The binder covers a patch of the target formed mostly by strands, bordered by a helix and loops, with a mix of charged and aromatic side chains. The target is a nonstructural protein, possibly just one domain of it. The binder is an 87-residue minibinder that meets it through helix 3, helix 4 and the loop between them. All structures and outcomes here are predicted by computation, and none has been measured.

Target sequence: MKVCYYSIKDNVSGHFGPLVSAINDDVAKREIRSLVSLPDSPFSKYPADYDLYYLGELNDETGTFESDVSFICSLVTVKPLEVIKFEKSDVSDTVQQ

Starting binder: SIETIRDLARAAVRGEAPEEDREAVARALENLAAREKNEKDRGRLRGGARQVRKGLRPHEESLILVYERLKAFKSIGELRAFAAQPQ

Folding the sequences together gives this model.
């Protein structure tokens, strides 16, 4: 069984924060959404300064960490959304048929 | 079957790449990431590869970059040749 690990990167300092474990990206996003919802945290005050990254998986049979630093999202997009006014040329239009 | 690079790129970013193409697309994205100088874009390309390999849609903030990089290949054959290169 593999356990996935994530970190919030502070783009101002350039440092990755403490490891957060989750079974998949959606669970990680849900946990980060809770952090962004806390008043007085830097994540709620300055969400544009922070990005969520997947860092890799621990293989619990071999004890090896399979590293893969990949970007998931800005913390801005994890907050409860205000209504976003869409243009027809947004991301979904870019990958249209 | 998918016959054009444009249709393959579109399928990949929709999480609909045929199973037979997933590894080649993922490896092409990984090789592109290895050559990418921008740290965040490198992470986006690697994240795209991880999702495509699983038959999943890349995360929303990575879709445009992944699509544009895949579409830039002249053909599926060129993509496969690039995917076969060592990193």
């Amino acid at each position: 069984m593999k356990v996935c690990y994530y970190s919030i990167k502070d783009n101002v300092s350039g440092h990755f924060g403490p490891l957060v474990s989750a079974i998949n990206d959606d669970v990680a996003k849900r946990e980060i959404r809770s952090l962004v919802s806390l008043p007085d945290s830097p994540f709620s005050k300055y969400p544009a300064d922070y990005d969520l990254y997947y860092l890799g998986e621990l293989n619990d049979e071999t004890g090896t960490f399979e590293s893969d630093v990949s970007f998931i999202c800005s913390l801005v997009t994890v907050k409860p959304l205000e209504v976003i006014k869409f243009e027809k040329s947004d991301v979904s239009d870019t990958v249209q048929q | 079957s998918i016959e054009t690079i444009r249709d393959l790129a579109r399928a990949a970013v929709r999480g609909e790449a045929p199973e037979e193409d997933r590894e080649a697309v993922a490896r092409a994205l990984e090789n592109l990431a290895a050559r990418e100088k921008n740290e965040k874009d490198r992470g986006r390309l690697r994240g795209g590869a991880r999702q495509v390999r699983k038959g999943l849609r890349p995360h929303e903030e990575s879709l445009i970059l992944v699509y544009e990089r895949l579409k830039a290949f002249k053909s599926i054959g060129e993509l496969r040749a690039f995917a076969a290169q060592p990193q």

Each round edits the current lead, initially the starting binder, and is judged against it. Edited residues belong to the binder, and the residues they contact belong to the target.

## Round 1: position 61

The edit is p.Glu61His, in helix 4. Glu61 rests against the target's Phe71, Cys73 and Thr77 and hydrogen-bonds to Thr77 and the Ser74 backbone. Against the target, histidine makes for a much worse predicted binder, and the edit is dropped. No reliable binding arrangement emerges. The ring may be unable to reproduce the carboxylate's hydrogen bonds.

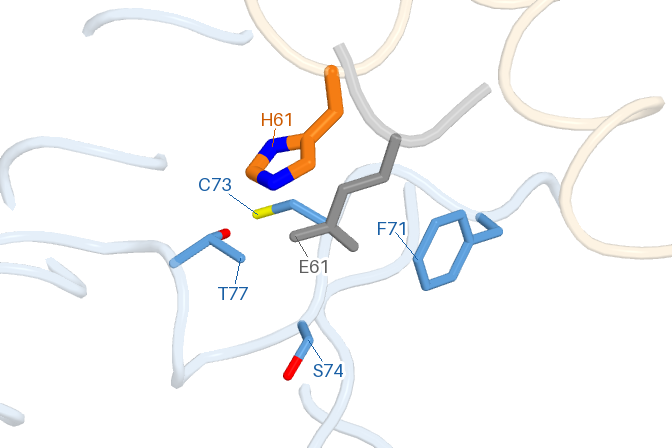
The p.Glu61His edit near Phe71, Cys73, Ser74 and Thr77, with the old side chain gray, the new one orange and target residues blue. In every panel, a dashed line is a polar contact in that particular model; the text goes by what most predictions agree on, which may be fewer bonds.

## Round 2: position 59

In the connecting loop, p.His59Gln replaces a ring that hydrogen-bonds to the target's Asp25 and Lys29 and lies against Asp25 and Ile72. The change seems to hurt predicted binding and is not kept. Gln59 bonds to Lys29 and the Ile72 backbone but leaves Asp25, and the binder shifts.

Binder Glu39 trades its Lys9 salt bridge for a hydrogen bond to Tyr53, Glu61 pairs with Lys29, and Gly43 and Arg44 lose Phe71. The histidine probably helps hold the original alignment.

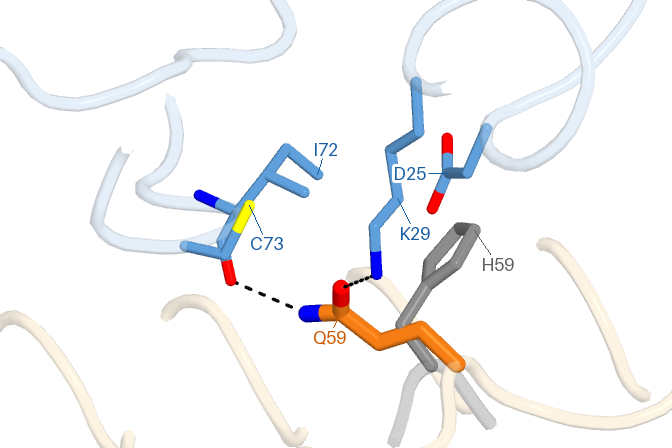
The p.His59Gln edit with target Asp25, Lys29, Ile72 and Cys73.

## Round 3: position 46

Arg46, in helix 3, forms a salt bridge with the target's Asp68 and leans on Ser70. The edit is p.Arg46Ile. Per the model, it probably impairs recognition severely, so the lead stands. The binder cannot be placed with confidence, plausibly because a short, branched hydrocarbon offers Asp68 no polar partner.

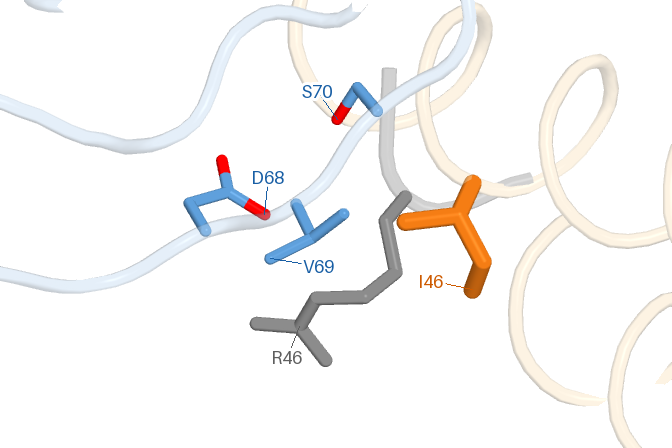
The p.Arg46Ile edit with target Asp68, Val69 and Ser70.

## Round 4: position 50

The edit p.Arg50His alters a helix 3 residue that salt-bridges to the target's Asp25, lies against Tyr54 and hydrogen-bonds to Ser70. It makes for a far worse binder in the prediction and is discarded. The model finds no dependable fit. Histidine, shorter and mostly neutral, likely cannot serve these partners.

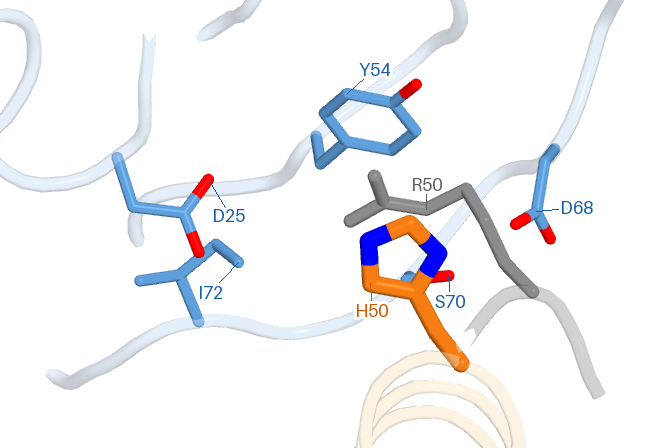
The p.Arg50His edit with target Asp25, Tyr54 and Ser70.

## Round 5: position 61

With p.Glu61Asp, the side chain that bonds to the target's Thr77 and Ser74 backbone keeps its charge and loses one carbon. The change seems to hurt predicted binding badly, and Glu61 stays. The binder moves, and Asp61 touches only Phe71. Charge alone is apparently not enough when the carboxylate falls short of its partners.

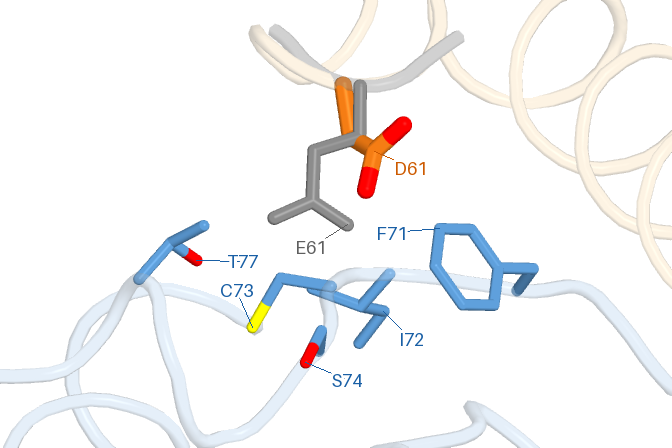
The p.Glu61Asp edit with target Phe71, Cys73, Ser74 and Thr77.

## Round 6: position 40

Lys40, in helix 3, salt-bridges to the target's Asp51 and rests on Phe71. The edit is p.Lys40Gln. Per the model, it probably weakens recognition greatly, and it is set aside. Gln40 still touches Phe71 and hydrogen-bonds to Asp51. With both partners retained, the missing positive charge is the likely cause.

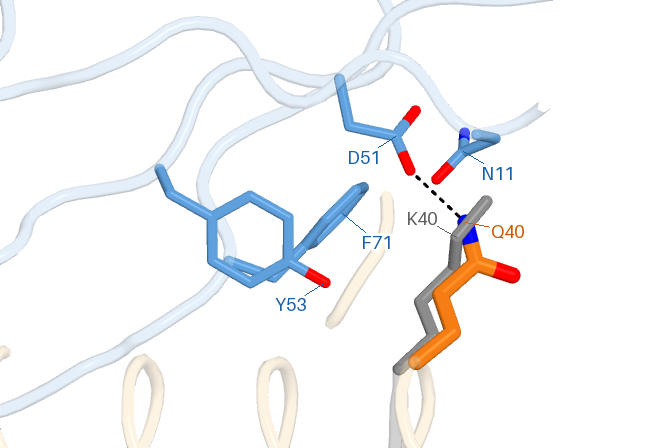
The p.Lys40Gln edit with target Asp51, Tyr53 and Phe71.

## Round 7: position 61

The edit p.Glu61Phe puts an aromatic ring in place of the carboxylate that bonds to the target's Ser74 and Thr77. It makes for a roughly unchanged predicted binder, and the lead stays. Phe61 settles against Ile72 and Cys73 as the binder shifts.

Binder Glu39 leaves Lys9 for Tyr53, and Gly43 and Arg44 lose Phe71. Binder Gln51 and Lys54 gain hydrogen bonds to Asp26 and the Ile23 backbone, respectively. These bonds and the nonpolar packing may offset the losses, a trade that histidine and aspartate apparently cannot make.

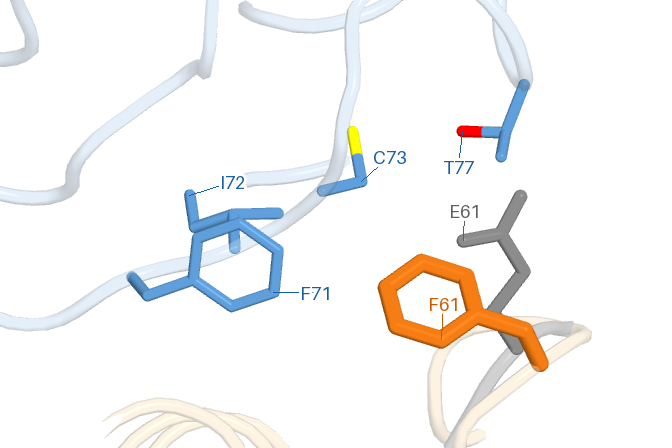
The p.Glu61Phe edit with target Phe71, Ile72, Cys73 and Thr77, the old binder overlaid on the new pose.

## Round 8: position 40

In p.Lys40Trp, tryptophan replaces the lysine that spans the target's Phe71 and Asp51. The change seems to hurt modelled binding heavily and is rejected. No trustworthy complex results. As with glutamine, Asp51 probably misses its countercharge, and the bulky ring may add crowding.

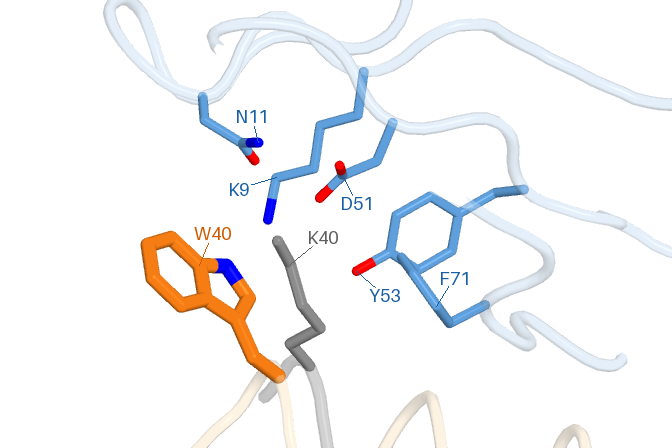
The p.Lys40Trp edit with target Asp51, Tyr53 and Phe71.

## Round 9: position 85

The edit p.Gln85Ala falls in the binder's C-terminal tail, where glutamine has no lasting contact with the target. Per the model, it probably leaves recognition intact, and it is not carried forward. Alanine makes no regular contact either, which likely explains the indifference.

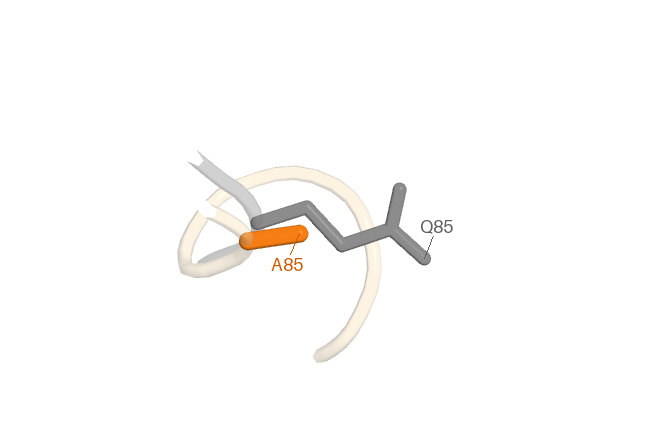
The p.Gln85Ala edit, with no target residue near enough to draw.

## Round 10: position 50

With p.Arg50Phe, a nonpolar ring replaces the arginine that meets the target's Asp25, Tyr54 and Ser70. This makes for a much poorer predicted binder, so Arg50 remains. The binder's placement becomes uncertain. Phenylalanine could in principle stack with Tyr54, but that seems no substitute for pairing with Asp25.

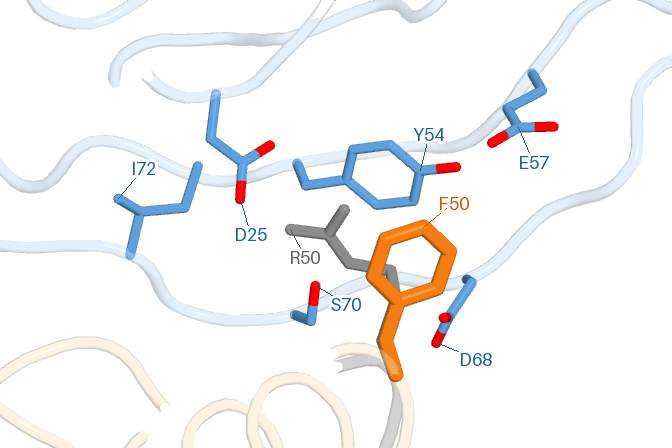
The p.Arg50Phe edit with target Asp25, Tyr54 and Ser70, the variant overlaid on the earlier pose.

## Round 11: position 46

The edit p.Arg46Gln puts a neutral amide where arginine pairs with the target's Asp68 and touches Ser70. The change seems to hurt predicted binding, though less than isoleucine, and is dropped. Gln46 keeps Ser70 and hydrogen-bonds to Asp68. A polar group appears to recover part of what the salt bridge provides.

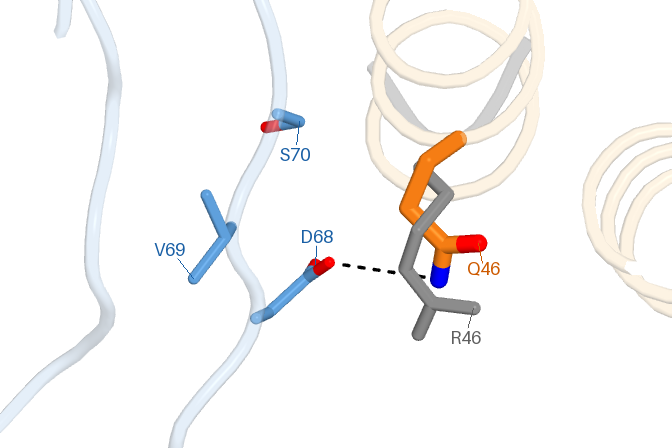
The p.Arg46Gln edit with target Asp68, Val69 and Ser70.

## Round 12: position 64

In helix 4, p.Ile64Glu swaps a hydrophobic residue, which has no consistent target contact, for an acidic one. Per the model, it probably enhances recognition, and the variant becomes the current lead. Glu64 has no stable partner on the target either, so the contacts do not explain the gain.

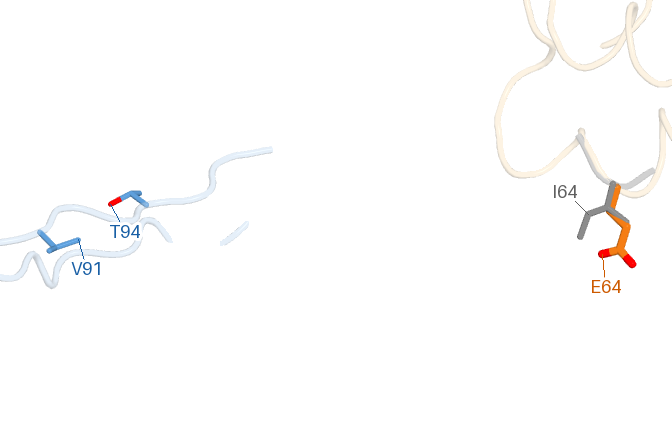
The p.Ile64Glu edit with target Val91 and Thr94.

## Round 13: position 39

The edit p.Glu39Asp shortens the helix 3 side chain that salt-bridges to the target's Lys9. It makes for a better predicted binder and joins Glu64 in the current lead. Asp39 keeps the bridge, while binder Arg46 no longer leans on Ser70. A shorter side chain may sit more comfortably here, though the contacts show no clear cause.

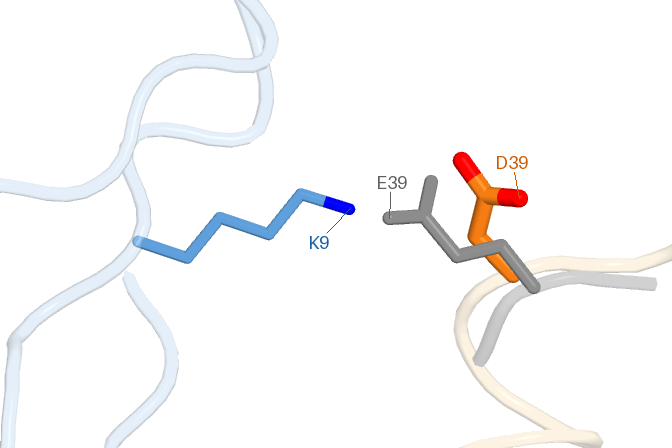
The p.Glu39Asp edit with target Lys9.

## Round 14: position 50

In the current lead, Arg50 pairs with the target's Asp25 and lies against Tyr54. The edit is p.Arg50Tyr. The change seems to hurt predicted binding sharply and is discarded. The model cannot settle on a bound arrangement. Adding a hydroxyl to the ring apparently does not replace arginine's charge.

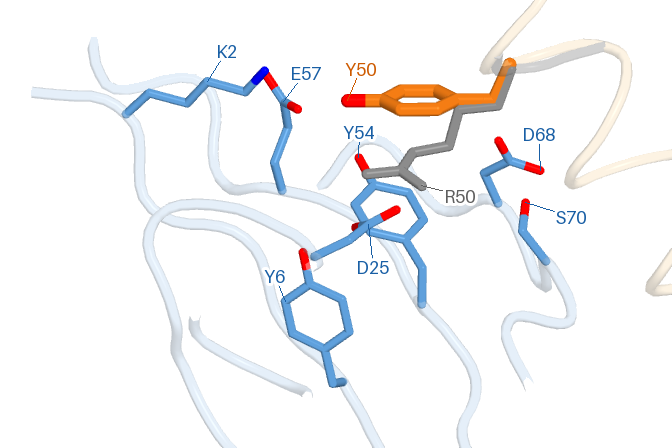
The p.Arg50Tyr edit with target Asp25, Tyr54 and Ser70, the variant overlaid on the earlier pose.

## Round 15: position 50

The edit p.Arg50Ala trims the partner of the target's Asp25 and Tyr54 to a methyl group. Per the model, it probably impairs recognition drastically, and the lead is unchanged. Again no credible fit appears. Since a small residue fares as poorly as the rings, losing arginine is a likelier cause than crowding.

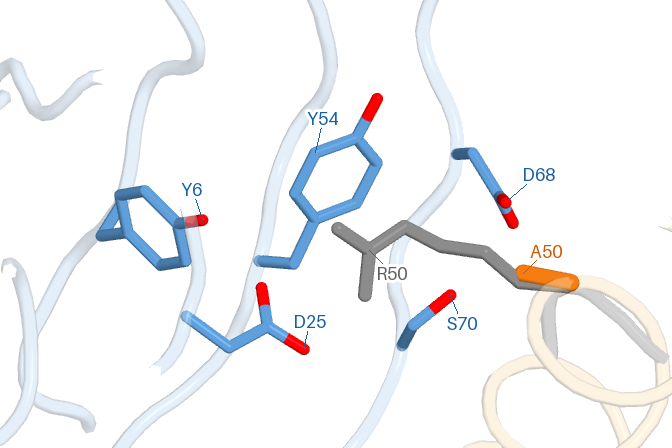
The p.Arg50Ala edit with target Asp25, Tyr54 and Ser70, the variant overlaid on the earlier pose.

## Round 16: position 40

With p.Lys40Met, an uncharged chain of similar shape replaces the lysine on the target's Asp51 and Phe71. It makes for a far weaker predicted binder and is not kept. Met40 only grazes Asp51 and Tyr53, although binder His59 gains a hydrogen bond to Lys29 and Glu61 packs against Ser74. All three replacements at position 40 point to a need for positive charge.

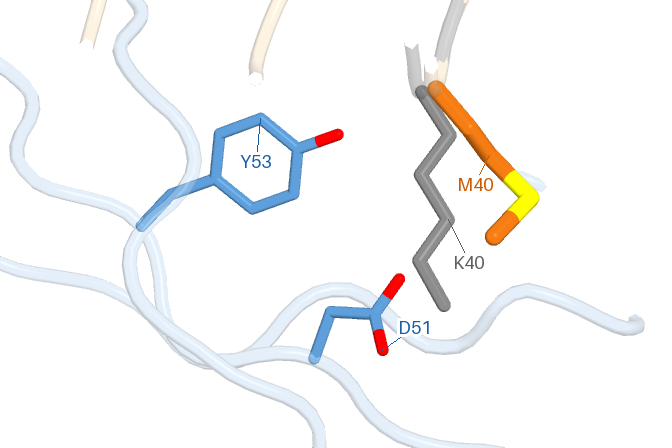
The p.Lys40Met edit with target Asp51 and Tyr53, the old binder overlaid on the new pose.

## Round 17: position 39

The edit p.Asp39Ser removes the carboxylate paired with the target's Lys9. The change seems to do little to predicted binding, and Asp39 stays. Ser39 merely brushes Lys9 and Tyr53. This salt bridge therefore looks dispensable, and the earlier gain from aspartate may owe more to size than to charge.

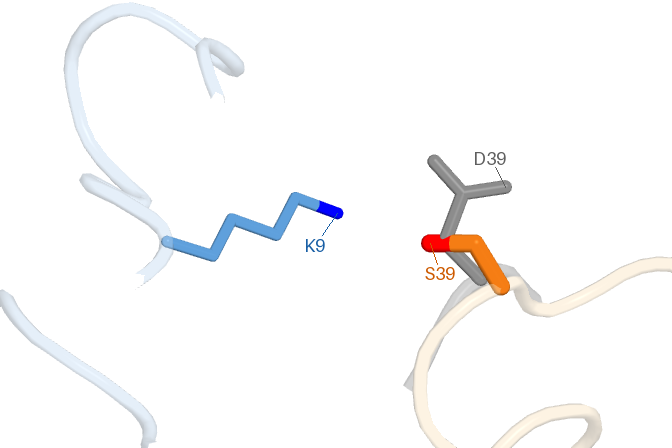
The p.Asp39Ser edit with target Lys9.

## Round 18: position 44

In helix 3, p.Arg44Lys exchanges one basic residue for another where arginine rests on the target's Phe71. Per the model, it probably enhances recognition, and the variant becomes the current lead. Lys44 keeps the Phe71 contact, and binder Glu61 now also packs against Ser74. The slimmer side chain may allow closer seating, although the Ser74 contact also appears in round 16 and cannot by itself explain the gain.

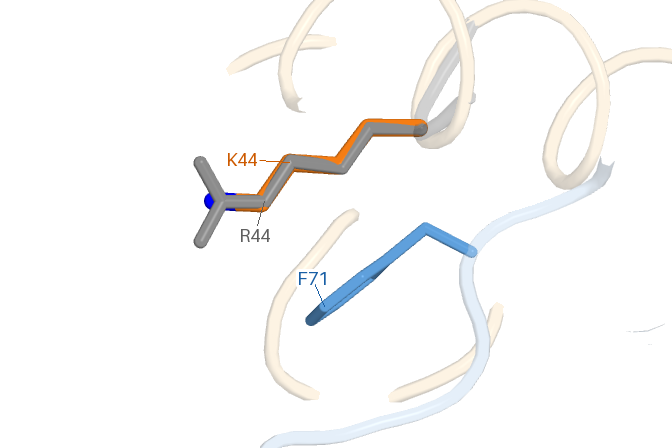
The p.Arg44Lys edit with target Phe71, the old binder overlaid on the new pose.

## What the target wants

The best design overall carries p.Glu39Asp/p.Arg44Lys/p.Ile64Glu. It is predicted to bind far better than the starting binder, and its modelled interface is confident.

Final binder: SIETIRDLARAAVRGEAPEEDREAVARALENLAAREKNDKDRGKLRGGARQVRKGLRPHEESLELVYERLKAFKSIGELRAFAAQPQ

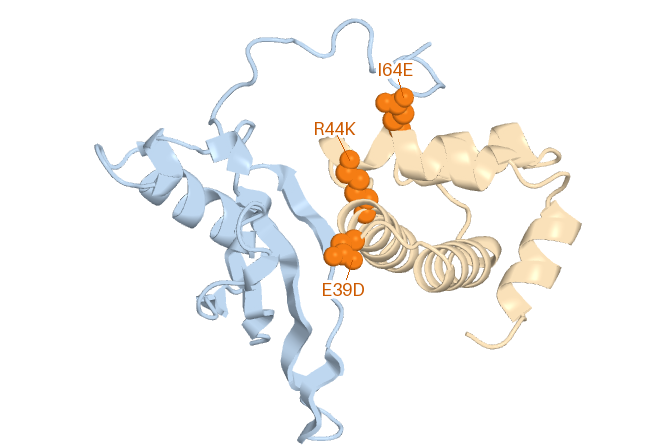
The final complex, with the target pale blue, the binder pale orange and side chains that differ from the start as orange spheres.

The predictions favor long, positive side chains on helix 3 facing the target's acids: Lys40 for Asp51, Arg46 for Asp68 and Arg50 for Asp25. Every replacement tried at these positions lowers predicted binding, even when a hydrogen bond survives.

The target's Phe71 is a hub, touched by binder Lys40, Lys44 and Glu61 and joined backbone to backbone with Gly43, which was never edited. Lysine is preferred to arginine at 44, and histidine to glutamine at 59, beside the target's Asp25 and Ile72. At 61, glutamate has the reach to bond with the target's Ser74 backbone and Thr77, while phenylalanine does about as well in a shifted arrangement.

At the margins, the predictions favor a short residue at 39, charged or not, and glutamate over isoleucine at 64. They argue against neutralizing positions 40, 46 or 50, and against histidine or aspartate at 61.